# Side-chain swaps in a nanobody against an Hsp90 ATPase activator homologue

The target is the Activator of Hsp90 ATPase homologue 1/2-like C-terminal domain-containing protein from the Terrabacteria group.

Target sequence: MAFPDRIERTVEIAHPPAKVWAALTTAEGLSAWFGNEAGIDLRPGGSAWMKWEGGHTADMRVERVEEPTVFGFTWRMAELPEDDPRRTYVEFTLEPVSTGTRLTVVETGFAQLTDEVHRKEYDGHTEGWARELGELVDHLDAAA

Starting nanobody, numbered sequentially along the chain: EVQLVESGGGLVQAGGSLRLSCVASGISSRLNPAAWYRQPPGNERDWVATIGFYFKFYADSVKGRFTVSRDNAKNTLYLQMNSLEPEDTATYYCWDTKRKIWGQGTLVTVSS

All structures here are predicted, and every verdict on binding is computed from their interfaces rather than measured.

## T97I

Where T97I is made, the binder's predicted affinity falls sharply. In the starting design, Thr97 of CDR3 hydrogen-bonds to target Asn36 and rests against target Glu53. Isoleucine is also branched, but it is larger and lacks the hydroxyl. The variant cannot be placed reliably on the target, so a lost hydrogen bond is only a plausible cause.

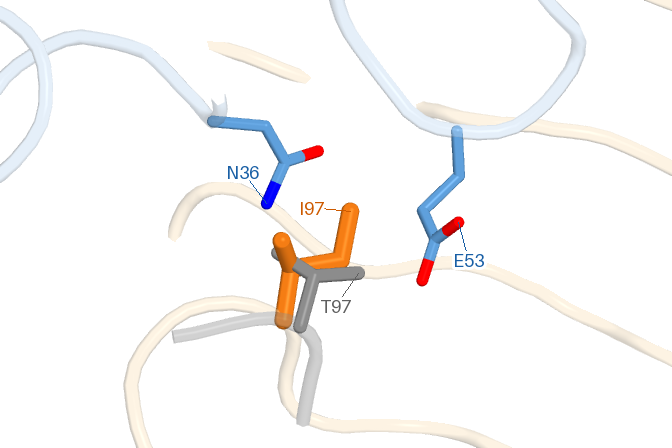
T97I beside target Asn36 and Glu53, with the old side chain in gray, the new one in orange and target residues in blue. Dashes in these pictures mark polar contacts in a single prediction; only those that persist from model to model count as bonds in the text.

## P33A

The P33A variant is predicted to bind about as tightly as the starting design. Pro33 in CDR1 lies against target Trp52, whereas alanine finds no lasting partner. The proline contact therefore seems to contribute little, and the swap is not kept.

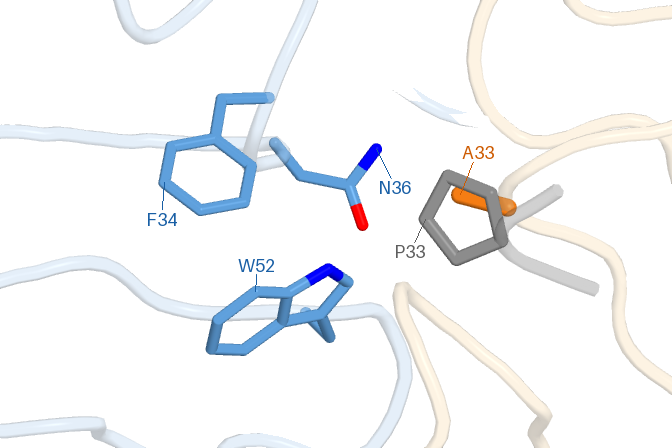
P33A with target Phe34, Asn36 and Trp52.

## P33N

Once P33N is made, the binder is expected to grip the target more tightly than the starting design does. Asn33 hydrogen-bonds to target Trp52 and Glu132, while neighboring binder Asn32 trades its bond with Glu132 for bonds to target Glu135 and the Arg131 backbone. An amide can both accept a hydrogen bond from an indole and donate one to a carboxylate, which may explain why it helps where alanine does not. This becomes the best design so far.

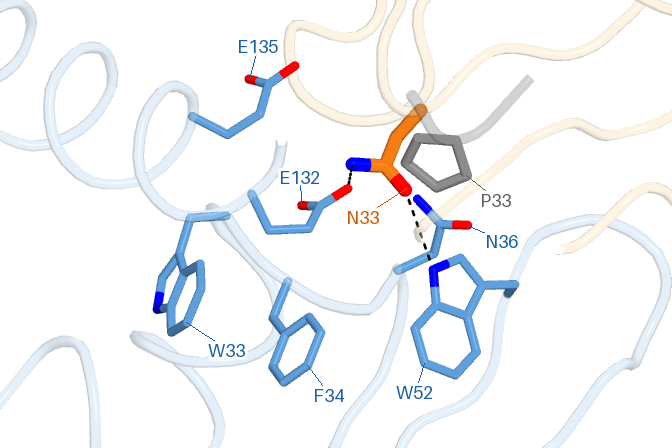
P33N among target residues including Trp52, Glu132 and Glu135.

## N32A and Y54A

With N32A and Y54A together, predicted affinity climbs. In CDR1, Ala32 gives up the amide but sits against target Arg131, Glu132 and Glu135, bonding to the last through its backbone. In CDR2, Ala54 loses the tyrosine's hydrogen bond to target Glu121 yet still meets Gly124 and His125. Binder Ser28 and Ser29 gain bonds to target Asp138 as binder Arg30 loses its salt bridge there.

Smaller side chains may let the loops settle against this helix, though neither swap can be credited alone. Both are carried forward.

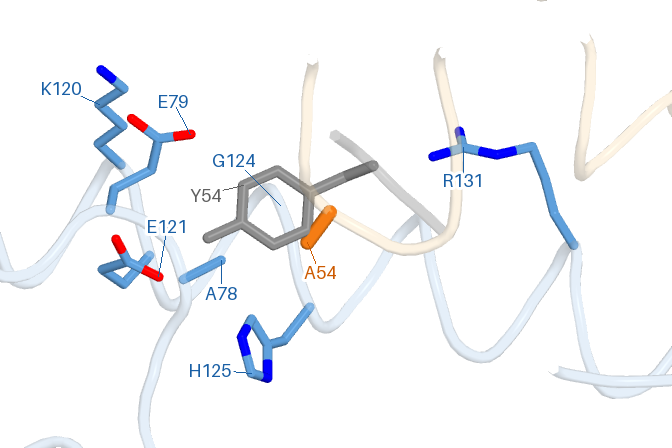
Y54A with nearby target residues, including Glu121, Gly124 and His125.

## F53R and T97R

The variant with F53R and T97R is predicted to bind far less tightly than the best design so far. Phe53 in CDR2 occupies a largely aromatic pocket formed by target Phe34, Trp75, His125, Gly128, Trp129 and Glu132. Arginine would bring a charge into that pocket, and at binder position 97 it could crowd target Asn36. No dependable binding arrangement emerges, so both explanations remain inferences.

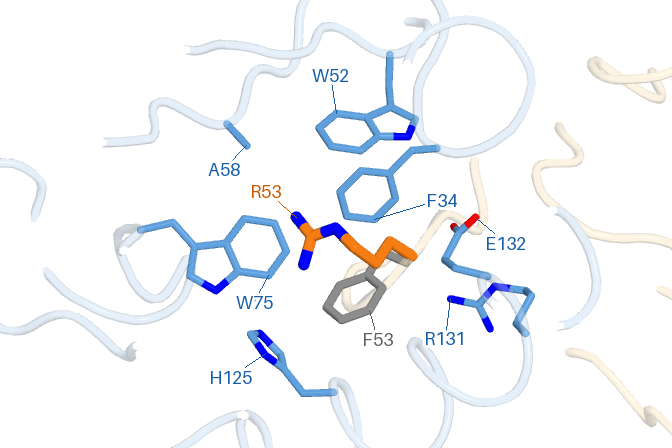
F53R with target residues including Phe34, Trp75, His125 and Glu132.

## G52D

Once G52D is made, the modelled grip is looser than that of the best design so far. Gly52 in CDR2 only grazes target Arg131. Aspartate reaches target Trp52 and hydrogen-bonds to it, but also puts a negative charge close to target Glu132. The repulsion probably outweighs the new bond, and glycine stays.

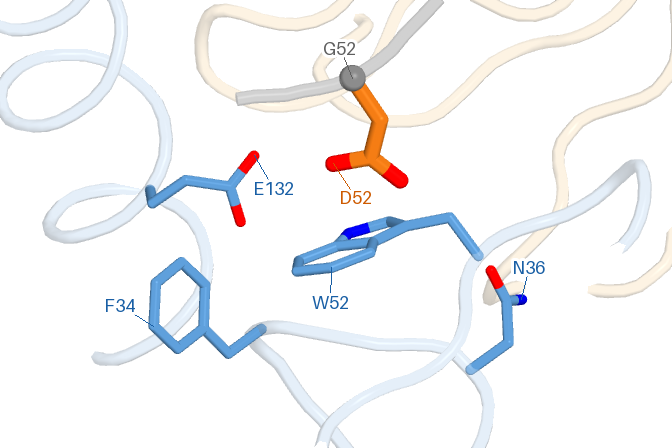
G52D with target Phe34, Asn36, Trp52 and Glu132.

## S28Q, N33L and F57V

Where S28Q, N33L and F57V are made, computed affinity drops. Binder Leu33 touches target Trp52 but cannot reproduce asparagine's hydrogen bonds to Trp52 and Glu132. Binder Gln28 loses serine's bond to target Asp138, and Val57 in CDR2 no longer reaches target Gly55. The earlier gain from P33N makes the missing amide a likely contributor, although this step does not isolate it.

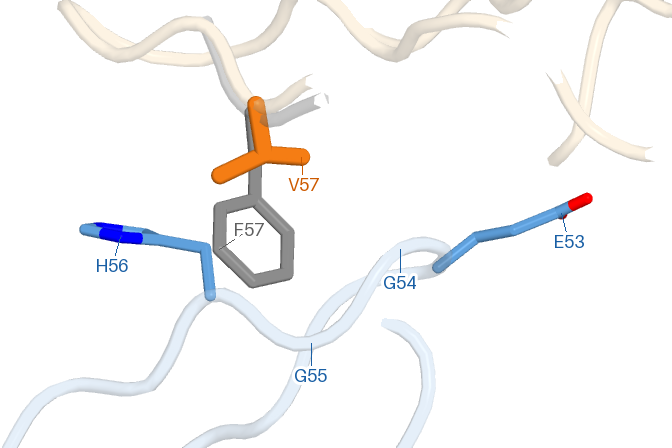
F57V beside target Glu53, Gly54, Gly55 and His56.

## L31H, F53V and A54T

The variant carrying L31H, F53V and A54T is predicted to bind much more weakly than the best design so far. Binder Val53 retains target Phe34 and Glu132 but loses Trp75, His125, Gly128 and Trp129. Binder Thr54 takes up some of those partners, and the nanobody shifts on the target. Position 31 in CDR1 stays marginal with either side chain. Small branched residues appear to be a poor substitute for the ring in this pocket.

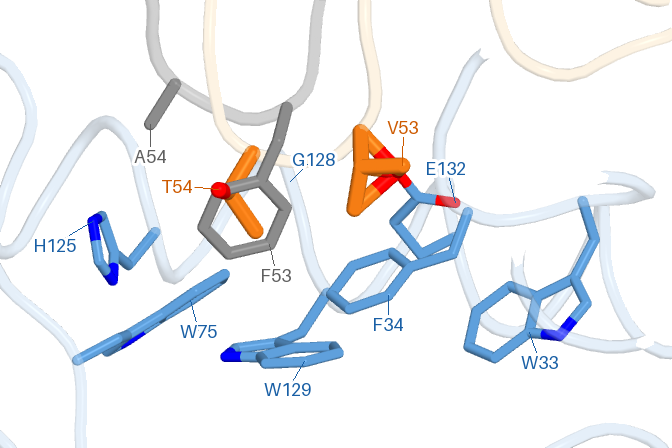
F53V and A54T with target residues including Phe34, Trp75, His125 and Trp129.

## W95H

After W95H, the binder is expected to hold the target about as tightly as the best design so far. Histidine at this CDR3 position preserves the hydrogen bond to target Glu53 while giving up tryptophan's broader contact with it. The larger ring thus seems dispensable when a ring nitrogen can still make the bond. With no gain, Trp95 stays in the binder.

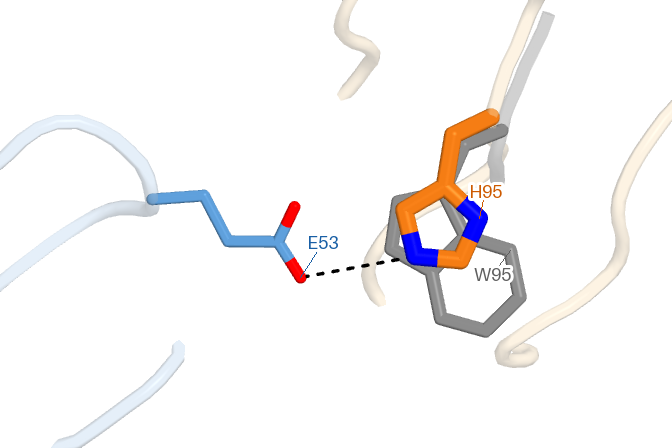
W95H beside target Glu53.

## F53A

With F53A alone, predicted affinity falls steeply. Binder Ala53 keeps a backbone hydrogen bond to target Arg131 and a contact with Glu132, but it reaches none of the pocket's aromatic residues, and the binder changes position. This step isolates the phenyl ring and supports the view that filling the pocket anchors the interface.

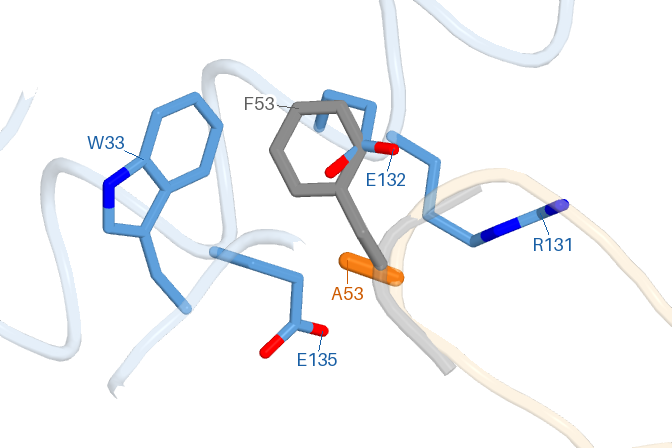
F53A, with the old binder laid onto the new pose, near target Trp33, Arg131, Glu132 and Glu135.

## S28R and F55H

The S28R and F55H variant is computed to bind far less tightly than the best design so far. Binder Arg28 touches target Ala142 in place of serine's hydrogen bond to Asp138. In CDR2, Phe55 lies against target Trp52 and His56, whereas the more polar His55 meets Trp52 and Ala78. Binder Ala32 also loses its backbone bond to target Glu135. Either swap could be responsible, and these modest changes do not clearly explain so large a loss.

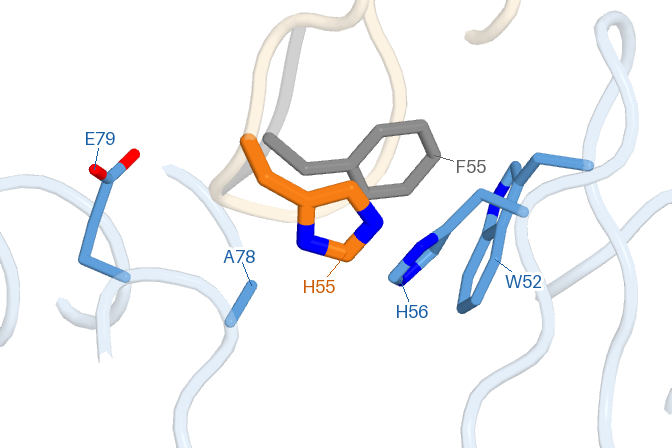
F55H with target Trp52, His56, Ala78 and Glu79.

## L31G, F57I and T97D

Once L31G, F57I and T97D are made, the binder is expected to grip more loosely than the best design so far. Binder Asp97 still hydrogen-bonds to target Asn36, but its charge lies near target Glu53, which loses its bond to binder Trp95. Binder Ile57 drops the contact with target Gly55, and position 31 remains peripheral. Repulsion between the acids is a reasonable suspect, though the effects cannot be separated.

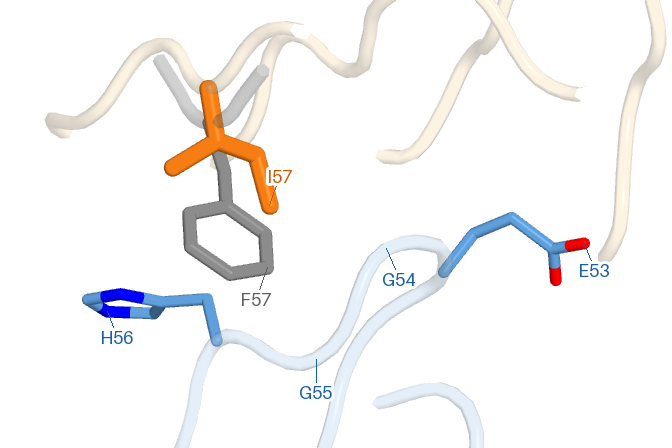
F57I beside target Glu53, Gly54, Gly55 and His56.

## A34M, F57K and R99K

Where A34M, F57K and R99K are combined, predicted affinity rises. Met34 in CDR1, like the alanine before it, has no persistent target partner. Binder Lys57 lies along target Gly54, Gly55 and His56 as phenylalanine does, and Lys99 in CDR3 keeps arginine's salt bridge to target Glu135 but not the one to Asp138. Binder Arg30 gains contacts along the target helix while Ser29 loses its own.

The contacts offer no clear reason for the gain. All three swaps are carried into the new best design so far.

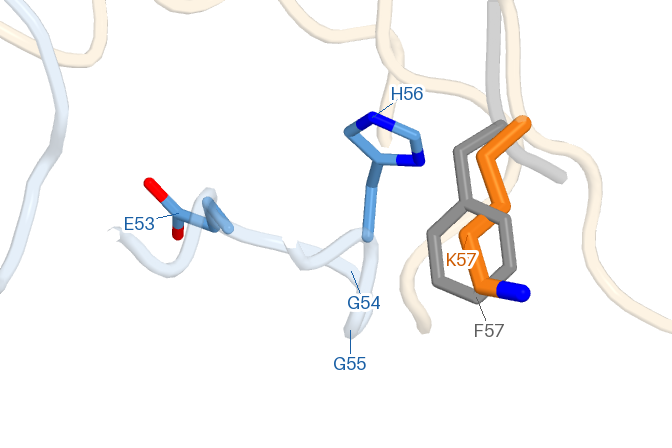
F57K beside target Glu53, Gly54, Gly55 and His56.

## L31G, F53T and K98P

The variant with L31G, F53T and K98P is predicted to bind far more weakly than the best design so far. Binder Thr53 reaches only target Gly128 and Glu132, leaving the pocket's aromatic walls. Lys98 in CDR3 hydrogen-bonds to the backbone of target Ser31, Ala32 and Gly35, whereas proline has no donor and simply rests against target Trp33 and Glu135. Binder Gly31 makes only glancing contact. Given F53A, removing the ring could suffice, with the lysine's loss possibly adding to it.

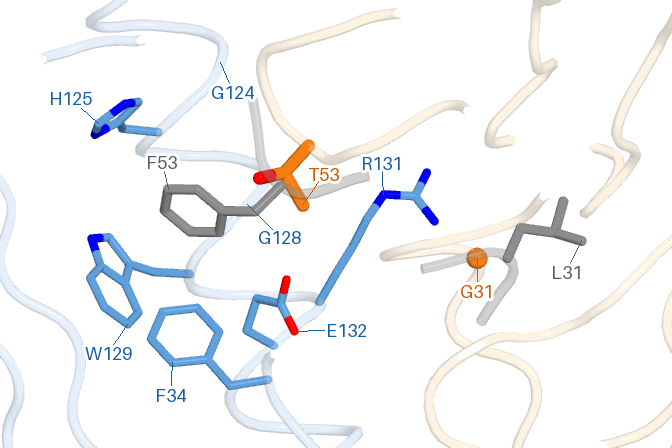
F53T and L31G with target residues including Phe34, Gly128, Trp129, Arg131 and Glu132.

## S28G

Once S28G is made, the modelled grip is about that of the best design so far. In this design, binder Ser28 only brushes target Asp138, and glycine is similarly loose beside Glu135 and Asp138. There appears to be little to lose at this edge of the interface. The swap is not adopted.

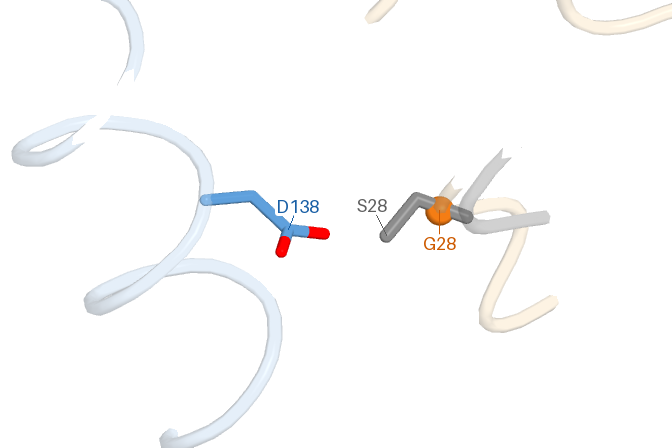
S28G near target Asp138.

## T97S

With T97S, predicted affinity is preserved. Binder Ser97 keeps the hydrogen bond to target Asn36 and gives up threonine's contact with Glu53. Set beside T97I, this suggests that a small hydroxyl-bearing side chain matters more than the methyl group. Threonine is retained.

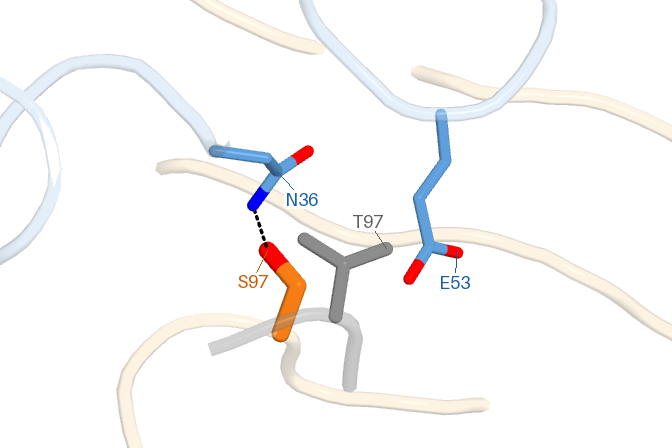
T97S beside target Asn36 and Glu53.

## L31R, A32P and K98Y

The L31R, A32P and K98Y variant is computed to bind much less tightly than the best design so far. Binder Tyr98 bonds to the backbone of target Phe34 and touches Trp33, Gly35 and Glu135, but the lysine's backbone partners are no longer hydrogen-bonded to it. Binder Pro32 loses alanine's close fit against target Arg131 and Glu135, and binder Asn33 loses its bond to target Trp52. Binder Arg31 hardly engages. Proline may distort CDR1, but its share of the loss is unresolved.

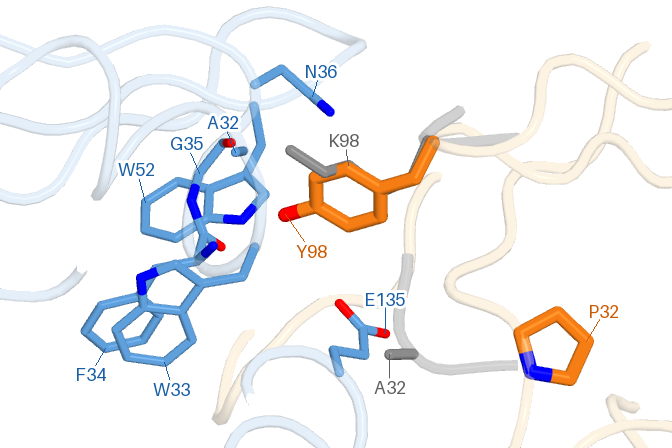
K98Y and A32P with target residues including Trp33, Phe34, Gly35 and Glu135.

## F53Y

Once F53Y is made, the binder is expected to grip about as tightly as the best design so far. Binder Tyr53 keeps target Phe34, Trp75 and Glu132, and exchanges His125, Gly128 and Trp129 for Trp52 and Ala78. The pocket seems to accept either aromatic ring, with no net benefit from the hydroxyl, so phenylalanine stays.

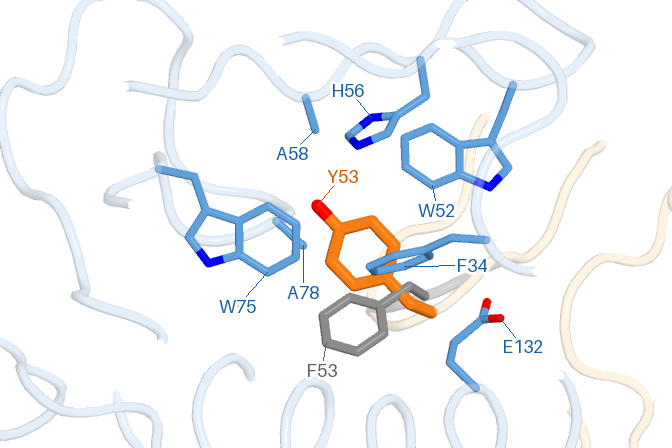
F53Y with target residues including Phe34, Trp52, Trp75, Ala78 and Glu132.

## The design with N32A, P33N, A34M, Y54A, F57K and R99K

The best design overall carries these six swaps. It is predicted to bind far more tightly than the starting nanobody, and its interface is modelled with confidence.

Final sequence: EVQLVESGGGLVQAGGSLRLSCVASGISSRLANMAWYRQPPGNERDWVATIGFAFKKYADSVKGRFTVSRDNAKNTLYLQMNSLEPEDTATYYCWDTKKKIWGQGTLVTVSS

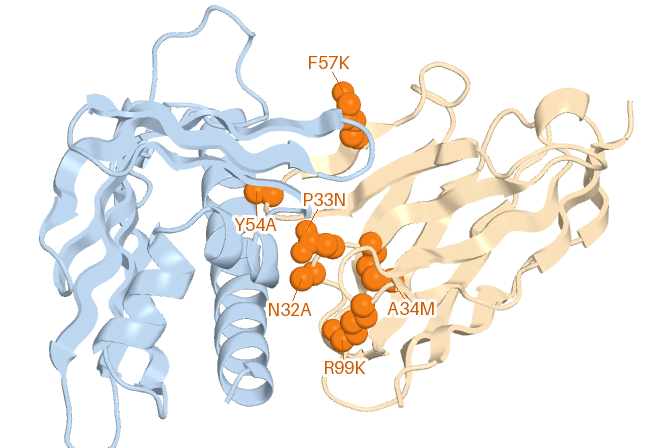
The whole final complex, with the target in pale blue, the binder in pale orange and side chains that differ from the start as orange spheres.

## What the predictions favor against this target

The predictions favor phenylalanine or tyrosine at binder position 53, in the pocket beside target Phe34 and Trp75. They also favor asparagine at 33, bridging target Trp52 and Glu132, and threonine or serine at 97, bonding to target Asn36. Either tryptophan or histidine at 95 supplies the bond to target Glu53.

Evidence from combined swaps is less specific. It supports alanines at binder positions 32 and 54 against the target helix, phenylalanine at 55 beside target Trp52 and His56, and lysine at 98 for bonding to the target backbone. Binder Met34, Lys57 and Lys99 are favored as a group.

The changes to avoid are small or charged residues at binder position 53, isoleucine at 97, and an acid at 52, where it approaches target Glu132. Aspartate or arginine at 97, leucine at 33 and proline at 32 or 98 also warrant caution, since they appear only in combinations predicted to weaken binding.